Designing a minibinder for PqqD

The target is coenzyme PQQ synthesis protein D (PqqD) from Spirochaetota.

Target sequence: MIKLHSGLGLSEIDGETVILDSRSGRYYALNGTGSRMLALVLEKGSVAAMLEAMSAEYDVPEDVLAKDWDTLRKELSSRNLLESGA

Starting binder: MLSEAEREIIRAYIRIFVFFNRKDREQMLKALRRFKKLVKENPELAEKYKAQVSILEKILDIFDDDGDDDFDEIEKLFEDQFEVIDPGLRRRER

Here is the predicted structure of the unmutated complex.
Amino acid sequence: MIKLHSGLGLSEIDGETVILDSRSGRYYALNGTGSRMLALVLEKGSVAAMLEAMSAEYDVPEDVLAKDWDTLRKELSSRNLLESGA
Amino acid sequence: MLSEAEREIIRAYIRIFVFFNRKDREQMLKALRRFKKLVKENPELAEKYKAQVSILEKILDIFDDDGDDDFDEIEKLFEDQFEVIDPGLRRRER
């Protein structure tokens, strides 16, 4: 299960998501595809469900999107934006 | 879960960044004023967001100096505070 730290703020404006990490004061911007991917995984609570929805929405194979997600997840994890465990 | 007040503060700050990228001075100032109002109304949150308040004060000082290069100076303030996470996904933005 993917979960952001409770101290993070998210806002989506015109297809861009910005994550505020109030612990460090840093901001992280995602592009439209990455923004949608994160929004869906948090909404649906499942990477598999997010990949299915994204594949239908973008007409892109799930295995391509899974690679994109893994890259995004690693970037979020390396910046301590993901809740460990759960 | 963040409170409604805290979510609105974060949204207002994020709008400043978005309108900065669009070079929209009017909307950026509007978002700045909204952020300051929200922080003033929620002083318990002001300490949590003091770094953001500090950046906004510098941005307001820049706008008081009426010049065409305002956005270049503001870009330097955001350069250390914002990171773009775009691990190869940009090729699919079209």
């Amino acid at each position: 299960m993917i979960k952001l730290h409770s101290g993070l703020g998210l806002s989506e404006i015109d297809g861009e998501t910005v994550i505020l990490d109030s612990r460090s004061g840093r901001y992280y911007a995602l592009n439209g595809t990455g923004s949608r991917m994160l929004a869906l995984v948090l909404e649906k609570g499942s990477v598999a469900a997010m990949l299915e929805a994204m594949s239908a929405e973008y007409d892109v194979p799930e295995d391509v999107l899974a690679k994109d997600w893994d890259t995004l997840r690693k970037e979020l994890s390396s910046r301590n934006l993901l809740e460990s465990g759960a | 879960m963040l409170s409604e007040a805290e979510r609105e503060i974060i949204r207002a700050y994020i709008r400043i960044f978005v309108f900065f990228n669009r070079k929209d001075r009017e909307q950026m100032l509007k978002a700045l004023r909204r952020f300051k109002k929200l922080v003033k109304e929620n002083p318990e949150l002001a300490e949590k967001y003091k770094a953001q308040v500090s950046i906004l004060e510098k941005i307001l000082d820049i706008f008081d100096d009426d010049g065409d290069d305002d956005f270049d100076e503001i870009e330097k303030l955001f350069e250390d505070q914002f990171e773009v996470i775009d691990p190869g996904l940009r090729r699919r933005e079209r």

All structures and binding effects here are computed, not measured, and may be mistaken.

Round 1. What does D to Y at binder position 86 do? The starting design has no reliably modelled placement on the target, so this loop aspartate has no known partner. Result: Computed binding is about the same. Trading a charge for an aromatic ring leaves the placement uncertain, and the start remains the current lead.

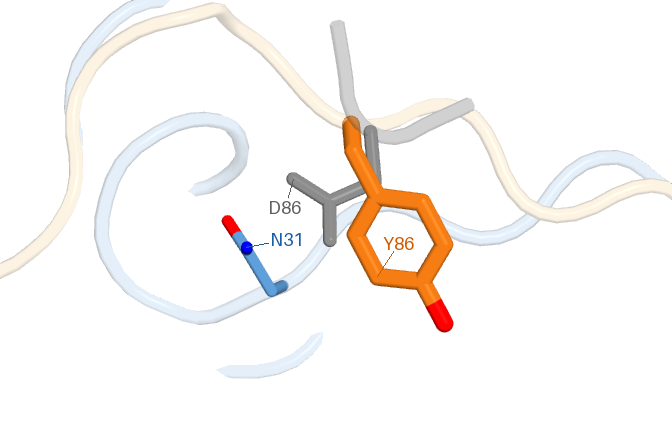
D to Y at position 86 beside target N31, with the old side chain gray, the new one orange and target residues blue. Here and below, any dashes link polar atoms that lie close in one sampled model; some don't hold up in repeat predictions, and the text doesn't count them.

Round 2. What about R to F at position 90, a loop arginine also without assignable contacts? Result: Predicted binding hardly moves. The hydrophobic ring brings no dependable docking, and the substitution is dropped.

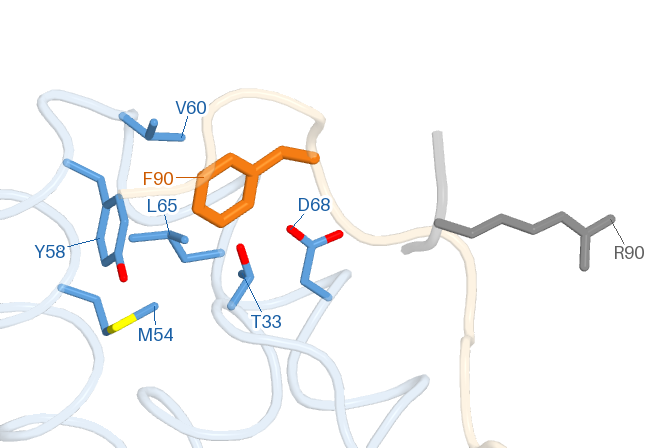
R to F at position 90, with the old binder overlaid on the new pose, near target T33, Y58 and D68.

Round 3. How does the binder take R to F at position 7, in helix 1, with Q to P at position 81, in helix 4? Neither original residue has established contacts. Result: The pair is predicted to weaken binding and is discarded. Docking stays uncertain. Proline lacks a backbone NH and may disturb the local structure, but the two effects cannot be separated.

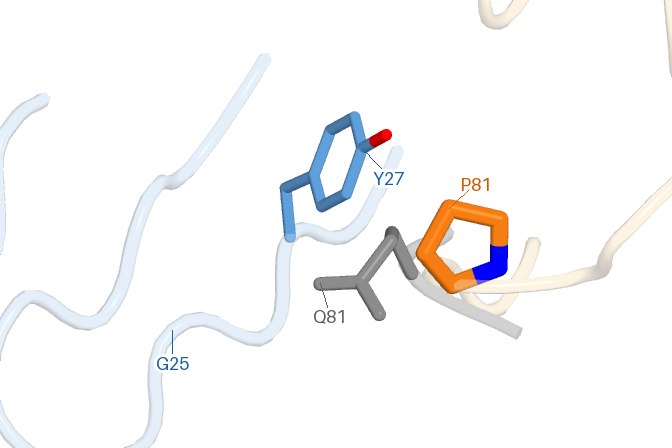
Q to P at position 81, with target G25 and Y27.

Round 4. What follows from Y to V at position 13, in helix 1, where the tyrosine's partners are unknown? Result: Computed binding stays roughly level, so the tyrosine is kept. With neither version reliably placed, we learn little about the ring's role.

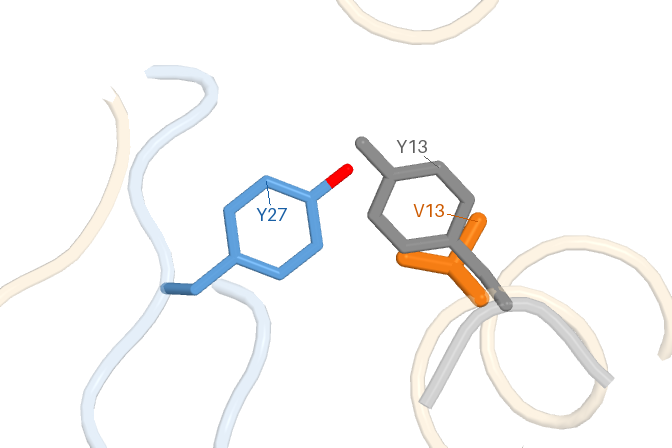
Y to V at position 13, with target Y27.

Round 5. Suppose we combine E to I at position 83, in the strand, with I to N at position 85 and L to A at position 89, in the following loop? None has a definite partner. Result: This variant is predicted to bind worse and is set aside. Its placement is unresolved, so contacts offer no explanation.

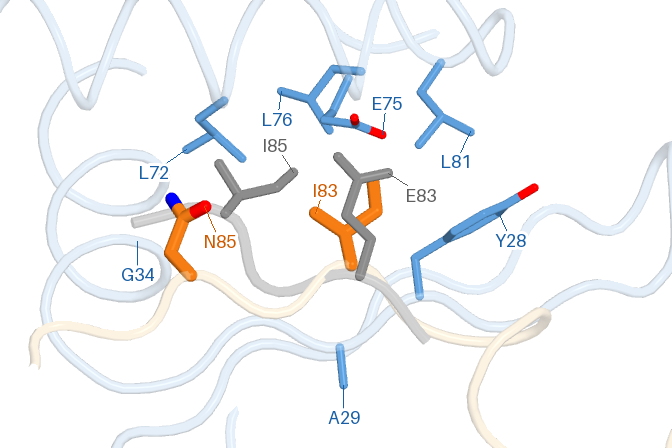
I to N at position 85 and E to I at position 83, with the old binder overlaid on the new pose, near target Y28, A29 and E75.

Round 6. And I to A at position 85 alone, again with no known contacts for the isoleucine? Result: Computed binding goes down, and the isoleucine stays. Its hydrophobic bulk may be useful, although there is no trustworthy complex to show how.

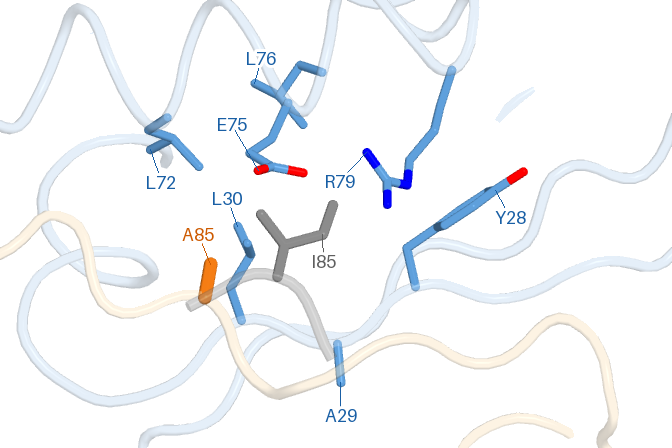
I to A at position 85, with target Y28, L30, E75 and R79.

Round 7. What happens with K to L at position 48, a helix 3 lysine with no identified partner? Result: The substitution is predicted to weaken binding and is not kept. Docking is still ambiguous, and the cause is unclear.

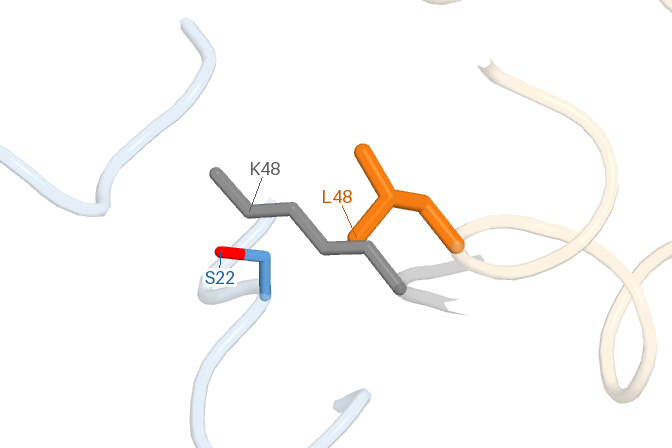
K to L at position 48, with target S22.

Round 8. Where do M to S at position 1 and L to E at position 60 take us? Neither the terminal methionine nor the helix 3 leucine has assignable contacts. Result: Computed binding goes up, and this becomes the current lead. The binder now has a credible placement, yet neither new residue consistently touches the target. Replacing hydrophobic side chains with polar ones may act indirectly, through the binder's own structure.

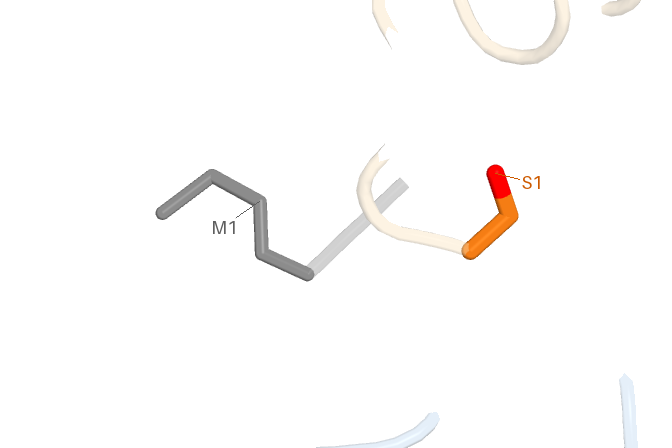
M to S at position 1, with the old binder overlaid on the new pose and no target residue close enough to draw.

Round 9. What comes of R to E at position 11, R to K at position 22 and D to G at position 86? In helix 1, R11 hydrogen-bonds to target S11, while R22 bonds to the target's I13 backbone, rests against its D14, and forms salt bridges with D14 and E16. Binder D86 hydrogen-bonds to target N31. Result: The trio is predicted to strengthen binding and joins the current lead. E11 only grazes target S11 and I13, K22 keeps its contact and salt bridge with D14, and the G86 backbone bonds to target E75. Binder P87 leaves target T71 for G34 and D68 and gains a backbone bond to N31, while binder L89 loses T33 and D68. Glycine's flexibility may let the loop reseat, but no single substitution can take the credit.

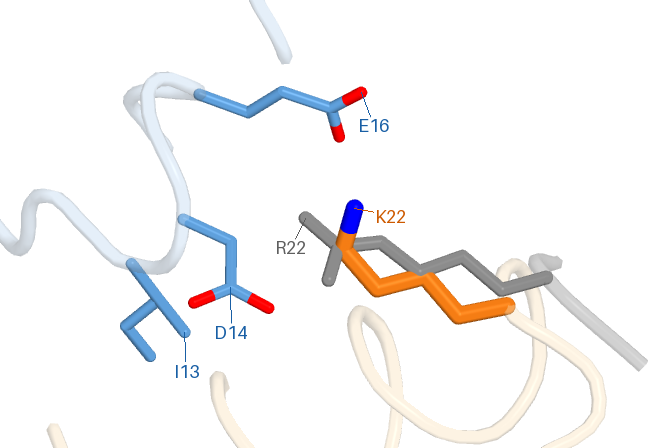
R to K at position 22, with target I13, D14 and E16.

Round 10. How about Q to M at position 52 with I to T at position 85? Q52, in helix 3, hydrogen-bonds to target Y27. I85 nestles among target Y28, L30, E75 and R79 and shares a backbone hydrogen bond with A29. Result: Computed binding falls sharply, and the pair is rejected. The binder no longer docks reliably. Methionine is a poor hydrogen-bond partner and threonine is smaller and more polar than isoleucine, so either or both could be responsible.

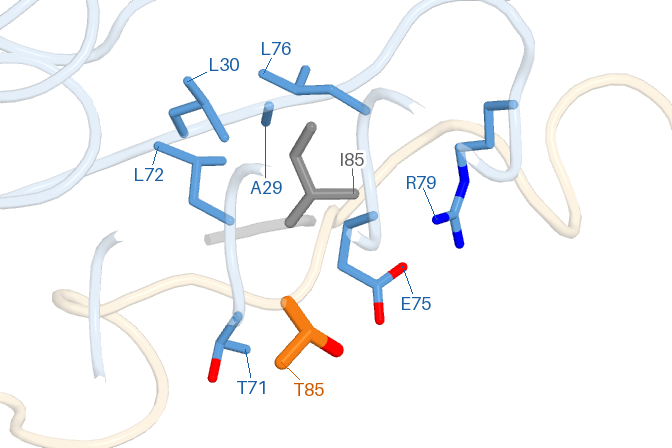
I to T at position 85, with target A29, L30, E75 and R79.

Round 11. What does R to F at position 7 do by itself? In the current lead, this arginine has no lasting target contact. Result: The variant is predicted to bind better and becomes the current lead. F7 has no lasting contact either, so the interface does not explain the gain. This casts suspicion on the proline in round 3, though the background sequence has since changed.

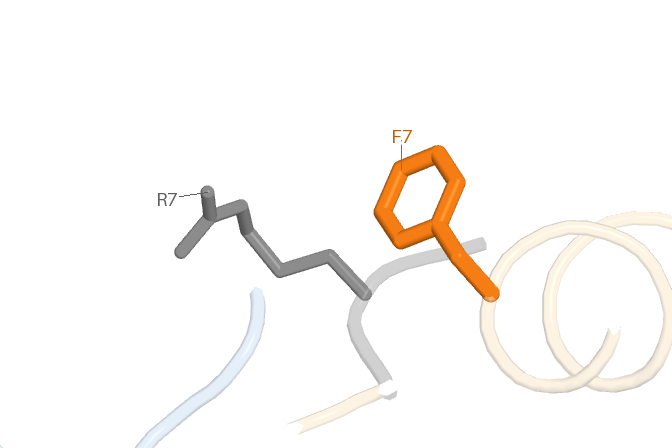
R to F at position 7, with no target residue close enough to draw.

Round 12. What if we make K to R at position 22? In the current lead, the lysine lies against target D14 and E16 and forms salt bridges with both. Result: Computed binding goes down, so lysine stays. Arginine keeps both bridges and bonds to the target's I13 backbone, but loses the close packing, and binder F82 loses target V18. The slimmer lysine probably fits this acidic spot better.

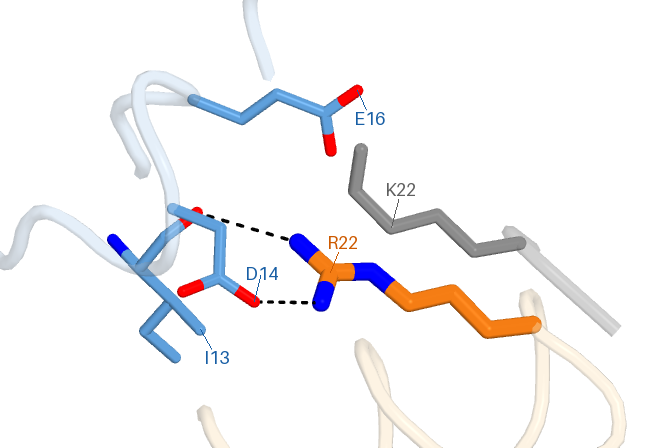
K to R at position 22, with target I13, D14 and E16.

Round 13. What is the effect of G to S at position 88, a loop residue that just brushes target N31 and T33? Result: Predicted binding is essentially unchanged, and glycine is retained. Serine still skims N31. Binder L89 loses target N31 and G32, while a backbone bond to target T33 passes from binder R90 to R91, which also gains contact with T33 and Y58. The gains and losses seem to cancel.

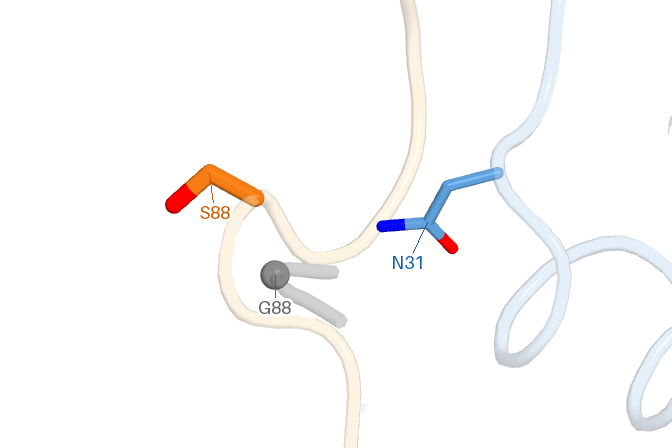
G to S at position 88, with target N31.

Round 14. How does P to H at position 87 play out? The proline sits against target G34 and D68, and its backbone bonds to N31. Result: Histidine is predicted to weaken binding and is dropped. It makes no persistent contact, and the binder shifts. Binder I85 loses target E75, L89 trades target N31 and G32 for D68, and R94 gains target Y58. Proline's compact, rigid ring probably holds the loop in place.

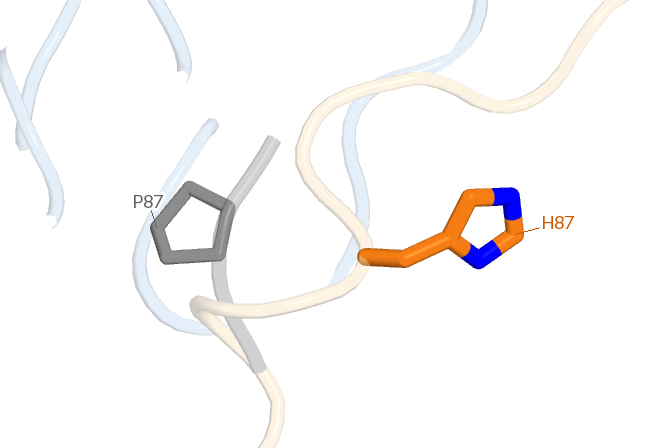
P to H at position 87, with the old binder overlaid on the new pose and no target residue close enough to draw.

Round 15. What about I to L at position 85, P to E at position 87 and R to P at position 91? I85 touches target Y28, L30, E75 and R79 and bonds to A29; P87 engages target N31, G34 and D68; R91 pairs backbones with target D59. Result: The combination is predicted to bind worse and is discarded. Leucine loses L30 and E75, glutamate finds no stable partner, and P91 merely skims target T33. Binder L89 moves from target N31 and G32 to T33, D68 and T71, and binder R90 stops lying against T33. Any of the three could contribute, including through repulsion between E87 and target D68.

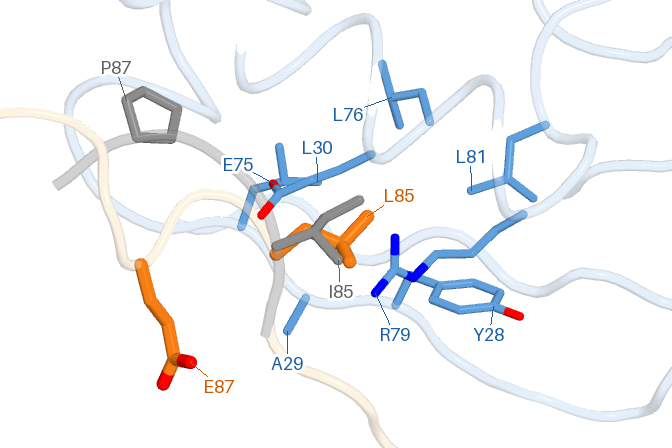
I to L at position 85 and P to E at position 87, with target Y28, L30, E75 and R79.

Round 16. What does E to D at position 83 bring? This strand glutamate forms salt bridges with target R26 and R79, pairs backbones with Y27 and A29, and leans on Y28. Result: Computed binding goes up, making this the current lead. Aspartate keeps everything except the R79 bridge. The shorter acid may pair with R26 at less cost in flexibility, but the contacts alone do not explain the gain.

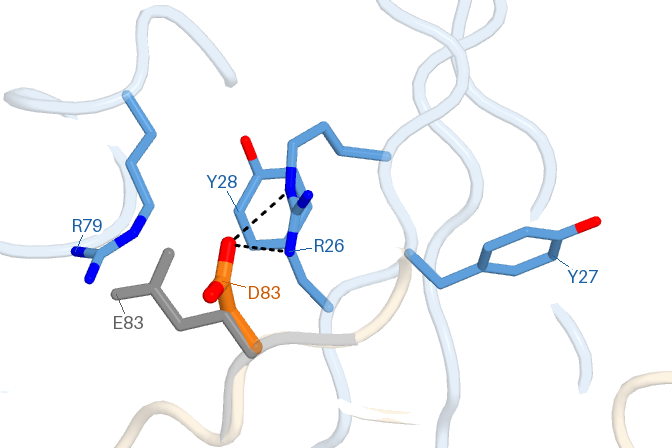
E to D at position 83, with target R26, Y27, Y28 and R79.

The round 16 design is the best overall and is predicted to bind far better than the start. It carries S1, F7, E11, K22, E60, D83 and G86.

Final binder: SLSEAEFEIIEAYIRIFVFFNKKDREQMLKALRRFKKLVKENPELAEKYKAQVSILEKIEDIFDDDGDDDFDEIEKLFEDQFDVIGPGLRRRER

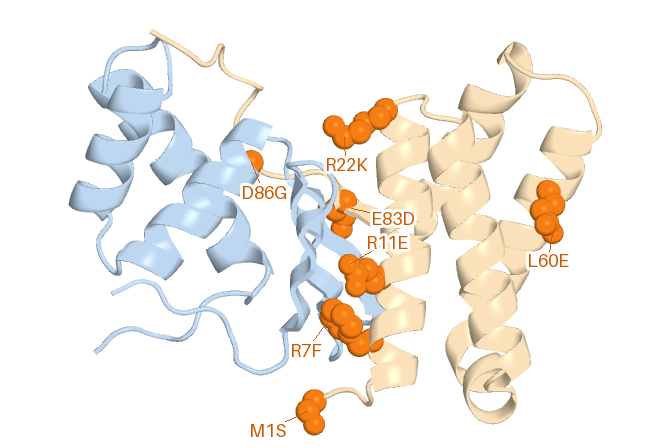
The whole final complex, with the target pale blue, the binder pale orange and side chains that differ from the start as orange spheres.

What does this target want? The predictions favor a binder whose residues 81 to 85 pair backbones with the target strand at Y27 and A29. They favor a short acid at binder position 83 for target R26, and isoleucine at 85 against target Y28, L30, E75 and R79. A compact G86 and P87 follow, reaching target E75, N31, G34 and D68.

On helix 1, the predictions favor lysine over arginine at position 22, facing target D14 and E16. Binder I10, Y13, I14, F17, V18 and F19, together with F82, supply hydrophobic cover for target I13, V18, L20, Y27 and A29, and binder Q52 offers Y27 a hydrogen bond. In the tail, binder R90 and R92 form salt bridges with target D68 and E57, and residues 91 to 94 bond to the target backbone between S55 and V60. Most of these supporting contacts are not tested individually.

The predictions argue against replacing binder I85 or P87 and, less directly, against losing Q52 or putting proline at 81 or 91, where the backbone bonds to the target. They also favor S1 with E60, and F7, although none of these makes a lasting contact with the target.